Side-chain preferences of a nanobody modelled against a DUF2750 protein

The target was a DUF2750 domain-containing protein from Alteromonadaceae, and the sequence used may represent one domain of it. Its site was largely helical, mixing nonpolar residues with charged and polar ones. The binder was a 120-residue nanobody (VHH). All structures were computed, so every effect on binding is a prediction rather than a measurement.

Target sequence: MLDNDSIHTVTQMREKDAIWILKDDDGCVMLTTDEEDGVPVWSSQEQAVAWTSDDWSHCEPLSINVETWLKKWTVGLMQDQLVIMLNPSEFQEEGVVTSPEAFAEALTK

Starting nanobody: QVQLQESGGGSVQAGGSLRLSCVASGSTDNIQVMDWYRQAPGKQRELVAGIIGDFATIYGDFVKGRFTISRDNAKNTVYLQMDSLKPEDTAVYYCAALKYLSLFDFDEYWGHGTQVTVSS

Predicted structure:
């Protein structure tokens, strides 16, 4: 169950028809924590760019529309056992962790 | 390696109903997405409805609650129930499937299409 801030983030993604990630030359940026590997996502380009630092400074923001996310990213992340990290920031470095399925359900509602 | 066969198309008066079926055969493991698209002459192909795994369905904006997608996994079949049909729904309807190979690598399969014609 997503909290109110996460519901707002997903609502913005749905309204803008965009889910922002970071990519580099090797592909999609992923975060590894003690508990899981996941893909950070943001509801705006600005928030994704704000996450970049010296270690991530060569990463570029990329938007993915909701349909592509639902059909390809959701399925791929499920099968690779990856989580979604909603809106990481300096105050919440992992963001809100959710499953690809729960994120997808929120995107379609 | 996956074959999709649509059926159920035909002619109907405006306000009527049709039910399309699409049967998948061959190497159907790891098919996680099945969709219906349509294409009218001179227009781009557009999404009608999709089933994603067992957790999400999506619909094109023009559907407005008139169509319902469903699936029978035991028969490897996806259905599109089309109610309150309008002349602007006249198109060839295609079944499509995505088979997952790896992250960002999907095989895409298409049926041959079935004609739906809605008379005013």
């Amino acid at each position: 169950m997503l909290d109110n801030d996460s519901i707002h983030t997903v609502t913005q993604m749905r309204e803008k028809d965009a889910i922002w990630i970071l990519k580099d030359d090797d592909g999609c940026v992923m975060l590894t924590t003690d508990e899981e590997d996941g893909v950070p996502v943001w509801s705006s380009q600005e928030q994704a760019v704000a996450w970049t630092s010296d270690d991530w400074s060569h990463c570029e923001p990329l938007s993915i529309n909701v349909e592509t996310w639902l059909k390809k990213w959701t399925v791929g992340l499920m099968q690779d056992q990856l989580v979604i990290m909603l809106n990481p920031s300096e105050f919440q470095e992992e963001g809100v962790v959710t499953s690809p399925e729960a994120f997808a359900e929120a995107l379609t509602k | 390696q996956v074959q999709l066969q649509e059926s159920g198309g035909g002619s109907v008066q405006a306000g009527g109903s049709l039910r399309l079926s699409c049967v998948a055969s061959g190497s159907t493991d790891n098919i996680q997405v099945m969709d219906w698209y349509r294409q009218a002459p001179g227009k781009q192909r557009e999404l009608v409805a999709g089933i994603i795994g067992d957790f999400a369905t999506i619909y094109g904006d023009f559907v407005k609650g008139r169509f319902t997608i469903s699936r029978d996994n035991a028969k490897n079949t996806v259905y599109l129930q089309m109610d309150s049909l309008k002349p602007e729904d006249t198109a060839v309807y295609y079944c499509a499937a995505l088979k997952y190979l790896s992250l960002f690598d999907f095989d895409e399969y298409w049926g041959h299409g079935t004609q739906v014609t809605v008379s005013s």

Numbering runs sequentially along each chain, without an antibody scheme. Initially, the nanobody's CDR1 loop met target Lys71 and Val75, while its framework residue Tyr37 hydrogen-bonded to target Glu67 and Lys71. CDR2 lay against the target around Leu70, Met78 and Ala104, and CDR3 covered target residues from Lys72 to Asp80. Each variant carried mutations in the nanobody and was compared with the baseline, the best design up to that point.

1. Following Ile52Val and Phe106Leu, the binder was predicted to hold the target about as tightly as the starting design, which remained the baseline. In CDR2, the shorter valine kept target Leu70 but lost Lys71. In CDR3, Phe106 had rested on target Lys72 and Val75, whereas leucine only grazed Lys72. New packing of binder Ile58 on target Leu70 and Lys71 may have compensated.

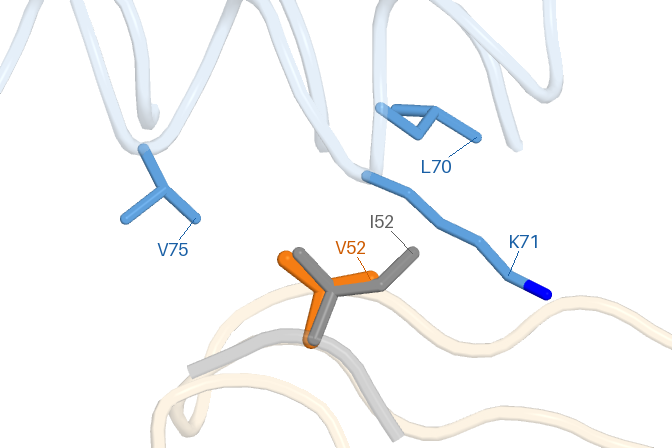
Ile52Val near target Leu70, Lys71 and Val75, with the old side chain gray, the new one orange and target residues blue. In every panel, a dashed line is a polar contact in that particular model; the text goes by what most predictions agree on, which may be fewer bonds.

2. Our calculations indicated that Asn30Lys with Tyr100Leu was roughly neutral toward complex formation, and the pair was not retained. Binder position 30 in CDR1 only brushed target Gln79 with either side chain. Leu100 in CDR3 preserved packing on target Val75 and Gln79 but gave up Gly76 and the hydrogen bond to Asp80, suggesting that this bond was dispensable here.

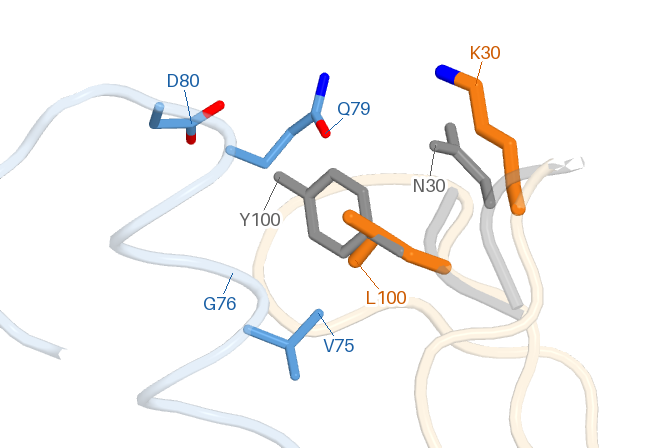
Tyr100Leu and Asn30Lys with target Val75, Gly76, Gln79 and Asp80.

3. The modelled interaction made by the Leu98His variant kept approximately the strength of the baseline, which stood. This CDR3 leucine had packed on target Lys72, which histidine scarcely reached. A new contact between binder Ile58 and target Lys71 possibly offset the loss.

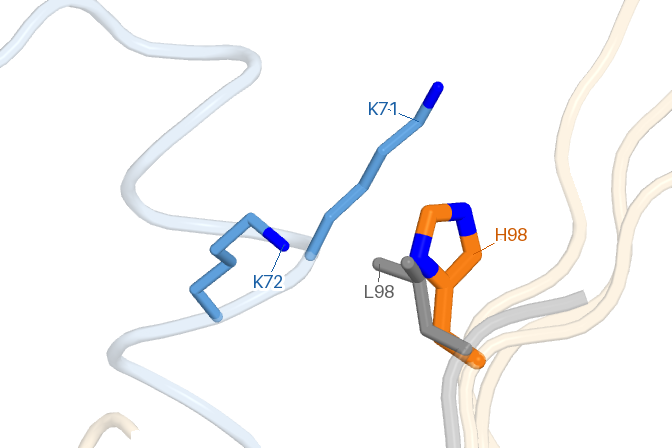
Leu98His beside target Lys71 and Lys72.

4. When Gln32Tyr was introduced, predicted binding improved, and the variant became the baseline. The CDR1 glutamine had packed only on target Val75. Tyrosine kept that contact and also packed against and hydrogen-bonded to target Gln79. Its broad ring and polar tip probably suited a surface where a nonpolar side chain adjoined an amide.

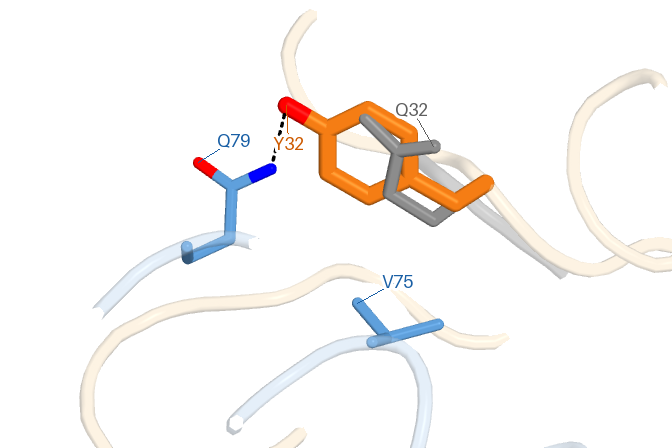
Gln32Tyr with target Val75 and Gln79.

5. One would expect the Asp35Tyr and Leu98Glu variant to bind far more weakly than the baseline, and it was discarded. In CDR1, Tyr35 replaced a salt bridge to target Lys71 with packing. Glu98 did the reverse, trading packing on target Lys71 and Lys72 for a salt bridge to Lys72. Binder Tyr32 also lost its hydrogen bond and Ile52 its contact with target Lys71, so added bulk or charge may have disturbed the surrounding fit.

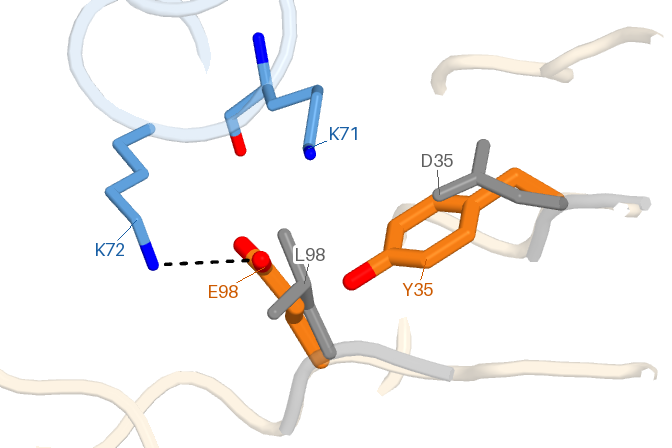
Leu98Glu and Asp35Tyr facing target Lys71 and Lys72.

6. The Phe55Leu mutation largely spared predicted affinity but was not adopted. The CDR2 phenylalanine had spanned target Thr74, Met78, Glu101, Ala104 and Glu105, whereas leucine retained only Glu101 and Ala104. This smaller footprint did not explain the unchanged outcome, although partial nonpolar coverage may have sufficed in this background.

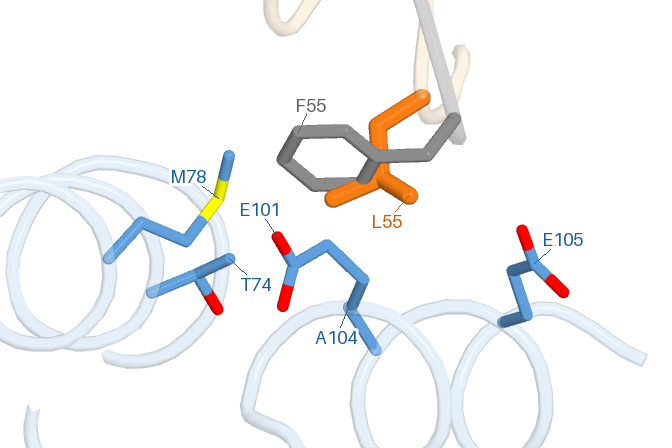
Phe55Leu among target Thr74, Met78, Glu101, Ala104 and Glu105.

7. Following Leu98Val, Leu103Tyr and Phe104Leu, all in CDR3, the binder was predicted to bind much less tightly, and the baseline was kept. Val98 lost its predecessor's packing on the target lysines, merely skimming Lys71. Tyr103 exchanged target Gly76 for Asp80 and Leu82, while Leu104 stayed on target Trp73. Binder Ile52 and Phe106 also lost contacts, and a new salt bridge from binder Glu108 to target Lys72 apparently could not make up for the thinner packing.

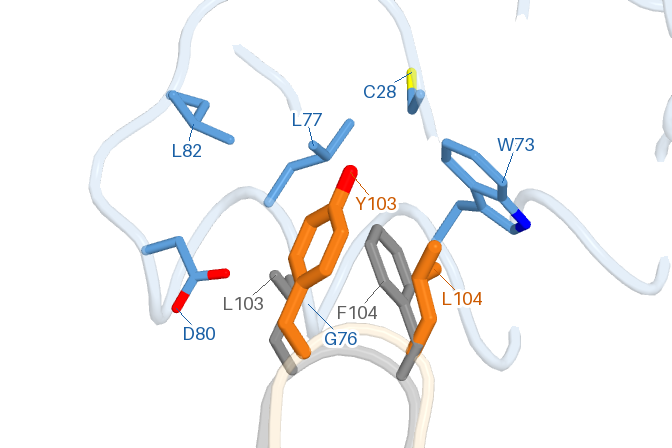
Leu103Tyr and Phe104Leu near target Trp73, Gly76, Leu77, Asp80 and Leu82.

8. Our calculations indicated that Ile58Leu with Phe104Tyr had little effect on complex formation, so neither was carried forward. In CDR2, Leu58 settled on target Glu67 and Leu70, which isoleucine had only brushed. Tyr104 packed on target Trp73 as phenylalanine had, consistent with their similar rings. The extra CDR2 packing brought no evident benefit.

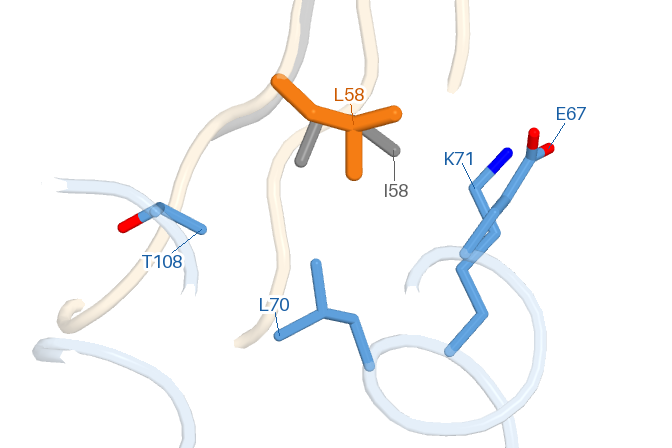
Ile58Leu with target Glu67, Leu70, Lys71 and Thr108.

9. The modelled interaction made by the Asp35Asn and Phe104Val variant lost strength against the baseline, and it was set aside. Uncharged Asn35 forfeited the salt bridge and made only marginal contact with target Lys71. Val104 still met target Trp73, but with a smaller side chain. Either the missing charge or the missing ring could have been responsible.

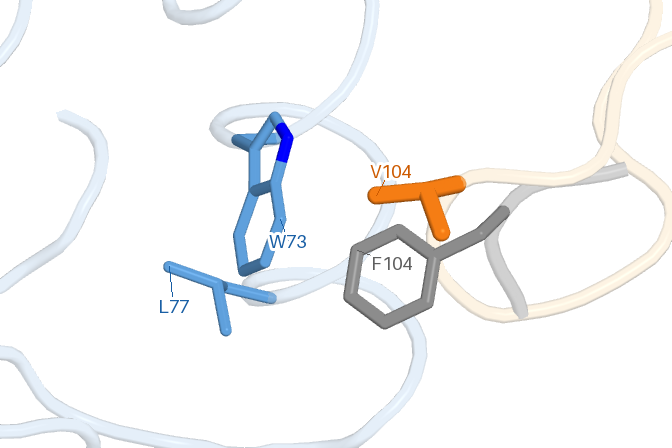
Phe104Val beside target Trp73 and Leu77.

10. When Ala56Leu and Ser102Gly were introduced, computed binding improved, and both entered the baseline. In CDR2, alanine had hardly reached target Thr108, whereas leucine packed on it and on target Ala104. Position 102 in CDR3 made no persistent contact before or after, yet binder Phe104 gained target Gly76, Leu77 and Leu82. Leucine may have filled spare space and glycine may have let CDR3 settle closer, but their contributions were not separated.

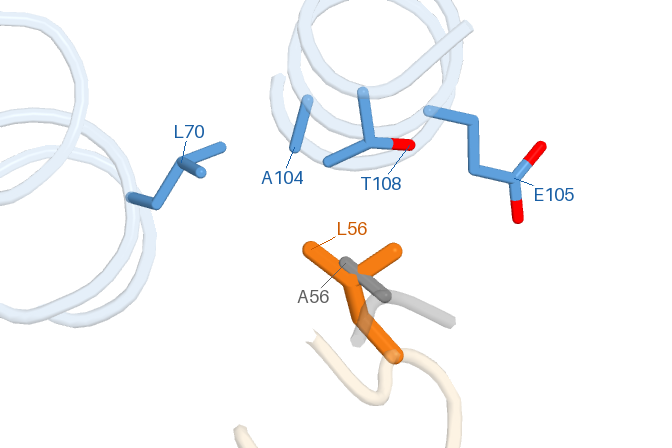
Ala56Leu near target Leu70, Ala104, Glu105 and Thr108.

11. One would expect the Phe104Tyr variant to bind about as tightly as the baseline, which therefore kept phenylalanine. Tyrosine preserved packing on target Trp73, Gly76 and Leu77, lost Leu82, and hydrogen-bonded to Asp80 and the Gly76 backbone. Binder Tyr100 meanwhile lost its own bond to target Asp80, so the polar gains may have been largely an exchange.

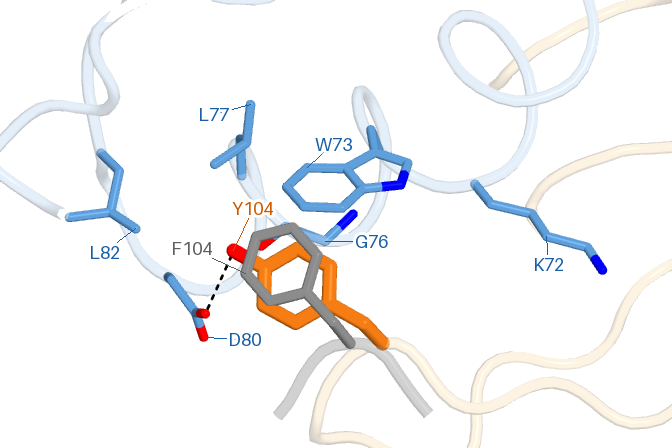
Phe104Tyr with target Trp73, Gly76, Leu77, Asp80 and Leu82.

12. Together, the Met34Tyr, Asp35Leu and Leu103Asp mutations boosted predicted affinity and defined a new baseline. Position 34 in CDR1 had no lasting target contact either way. Leu35 surrendered both packing and the salt bridge with target Lys71, and Asp103 placed a like charge near target Asp80, which leucine had grazed. These changes did not explain the gain. It may have arisen elsewhere, as binder Leu47 packed on target Glu67, binder Tyr100 packed on target Asp80, and binder Glu108 formed a salt bridge with target Lys72.

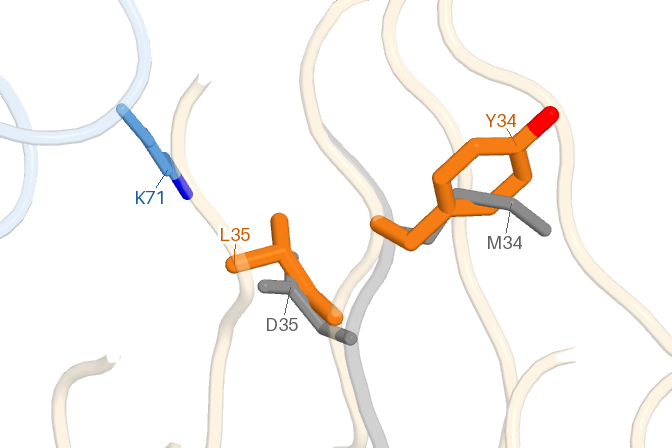
Asp35Leu and Met34Tyr, shown with target Lys71.

13. Following Tyr32Met, Phe55Leu and Tyr100Arg, the binder was expected to bind far less tightly, and the variant was dropped. Met32 lost the hydrogen bond to target Gln79 and most of the packing, while Leu55 made no stable contact. Binder Leu56 also left target Ala104 and Thr108. Arg100 gained a salt bridge to target Asp80 and a hydrogen bond to Gln79 but lost Val75. These polar contacts seemingly could not replace the combined aromatic packing.

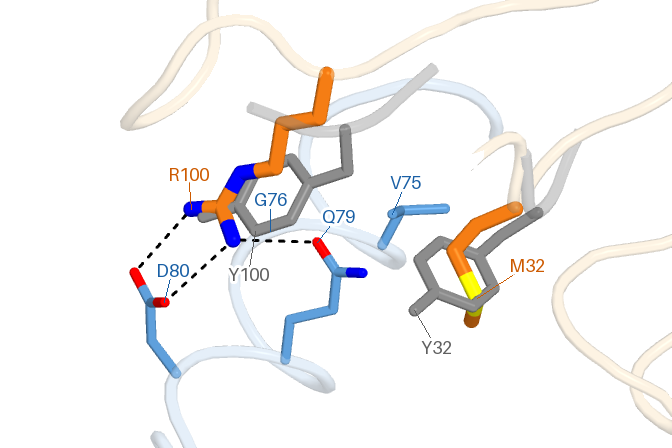
Tyr100Arg and Tyr32Met with target Val75, Gly76, Gln79 and Asp80.

14. Our calculations indicated that Ile52Tyr with Phe106Leu disfavored complex formation, leaving the baseline unchanged. Ile52 had packed on target Leu70, Lys71 and Thr74, but tyrosine kept only Leu70. Leu106 held target Lys72 and swapped Val75 for Lys71. Because Phe106Leu had been tolerated alongside Ile52Val, the bulky tyrosine was the likelier cause, although the baseline had since changed.

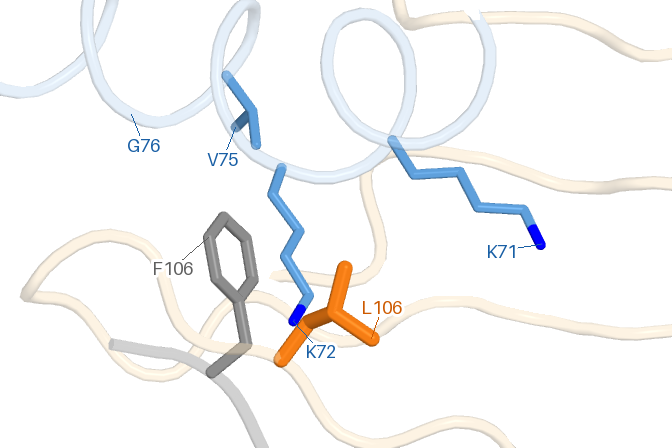
Phe106Leu near target Lys71, Lys72, Val75 and Gly76.

15. The modelled interaction made by the Phe55Ser variant was weaker than that of the baseline, and serine was not kept. It maintained none of the ring's contacts, from target Thr74 and Met78 across to Glu105. Neighboring binder Leu56 also lost target Ala104 and Thr108, suggesting that a small polar residue could not hold this part of CDR2 against the helices.

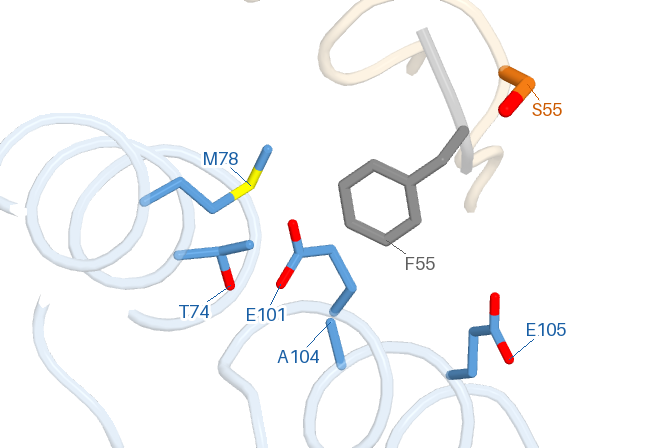
Phe55Ser with target Thr74, Met78, Glu101, Ala104 and Glu105.

16. When Val33Met, Ile58Leu and Tyr100Gln were introduced, predicted binding declined sharply, and the baseline stood. Binder Val33 in CDR1 had packed on target Lys71, binder Ile58 on target Leu70, and binder Tyr100 on the target surface from Val75 to Asp80. The variant could not be placed reliably on the target, so its contacts were unknown and no single mutation could be blamed.

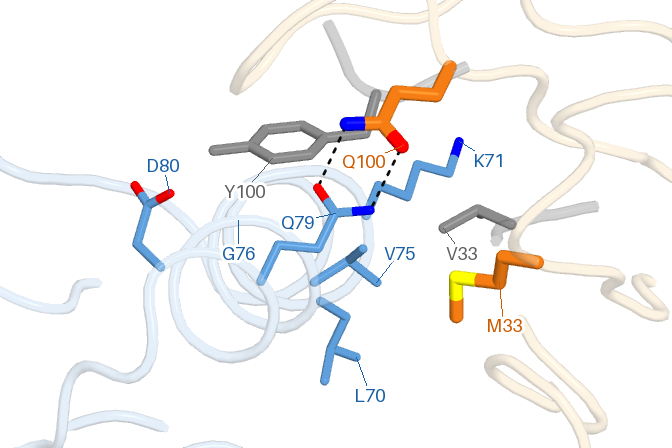
Tyr100Gln and Val33Met with target Leu70, Lys71, Val75, Gln79 and Asp80.

17. One would expect the Ile58His, Leu98Tyr and Phe104Trp variant to bind more weakly than the baseline, and it was not pursued. His58 added target Thr108 to its contact with Leu70, and Tyr98 added a hydrogen bond to target Lys71. Trp104 hydrogen-bonded to target Asp80 but lost Leu82. However, binder Tyr32 and Tyr37 lost their bonds to target Gln79 and Lys71, respectively, so the larger side chains may have displaced established interactions.

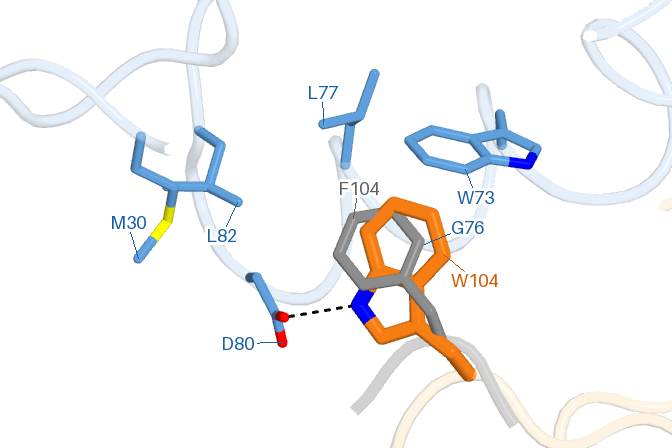
Phe104Trp among target Met30, Trp73, Gly76, Leu77, Asp80 and Leu82.

18. The Leu56Gln, Tyr100Asn and Phe104Arg mutations severely compromised predicted affinity and were discarded. The original residues had covered target Ala104, Glu105 and Thr108, the surface around Val75, and the patch around Trp73, respectively. No dependable binding geometry emerged. Making all these packing residues polar or charged plausibly removed too much hydrophobic contact.

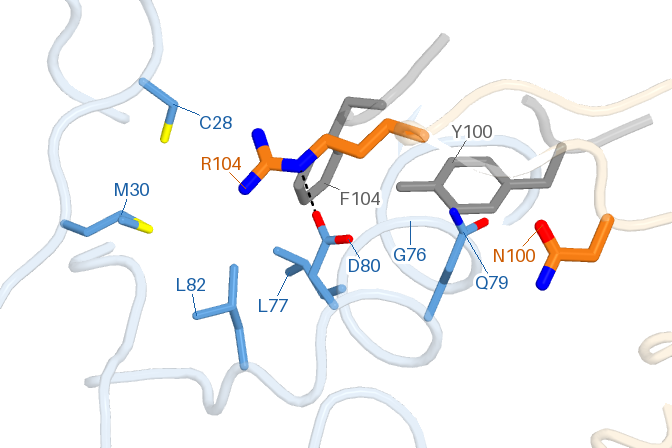
Phe104Arg and Tyr100Asn with target Gly76, Leu77, Gln79, Asp80 and Leu82.

19. Following Phe55Leu alone, the binder was predicted to bind less tightly, and phenylalanine was retained. Unlike in variant 6, leucine kept no consistent contact with the target surface that the ring had covered, and binder Leu56 lost target Thr108. Tolerance of the smaller residue thus appeared to depend on the background, which now included Leu56.

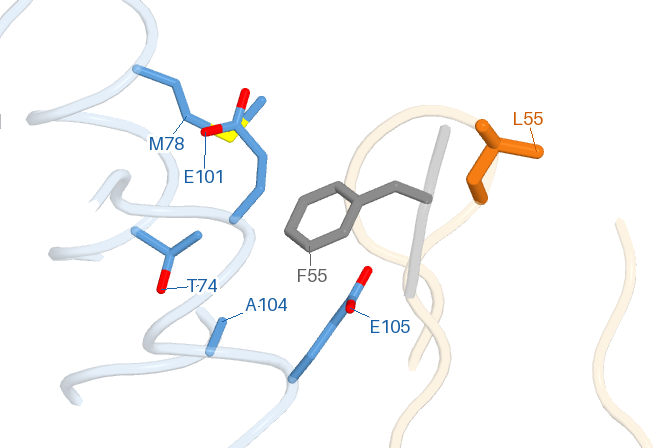
Phe55Leu with target Thr74, Met78, Glu101, Ala104 and Glu105.

The best design was variant 12, carrying Gln32Tyr, Met34Tyr, Asp35Leu, Ala56Leu, Ser102Gly and Leu103Asp. It was predicted to bind far better than the starting nanobody, and its interface was modelled with confidence.

Final nanobody: QVQLQESGGGSVQAGGSLRLSCVASGSTDNIYVYLWYRQAPGKQRELVAGIIGDFLTIYGDFVKGRFTISRDNAKNTVYLQMDSLKPEDTAVYYCAALKYLGDFDFDEYWGHGTQVTVSS

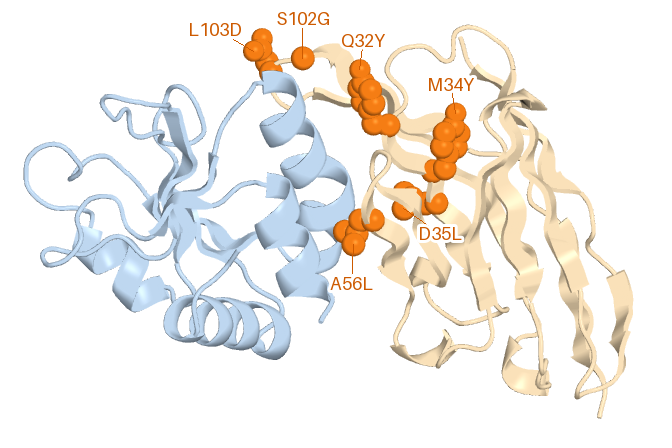
The final complex, with the target pale blue, the binder pale orange and side chains differing from the start as orange spheres.

Overall, the predictions favored broad aromatic and aliphatic coverage of the target helices. The clearest preferences were for binder Tyr32, against target Val75 and Gln79, and binder Phe55, against target Thr74, Met78 and Ala104. The best design also placed Leu56 on target Ala104 and Thr108, Ile52 on target Leu70 and Lys71, and Tyr100 between target Val75 and Asp80. At binder position 104, phenylalanine or tyrosine suited the patch around target Trp73. Binder Val33, Leu98 and Phe106 packed against the target lysines, supported by hydrogen bonds from Tyr37 and a salt bridge from Glu108, while the salt bridge from binder Asp35 was not essential.

The predictions argued against shrinking binder Phe55 in the final background. More tentatively, since these mutations came in combinations, they disfavored bulky residues at binder positions 35 and 52, polar replacements for Tyr100, and aliphatic, charged or oversized replacements for Phe104. New salt bridges or hydrogen bonds were generally not predicted to help when they displaced existing packing or bonds.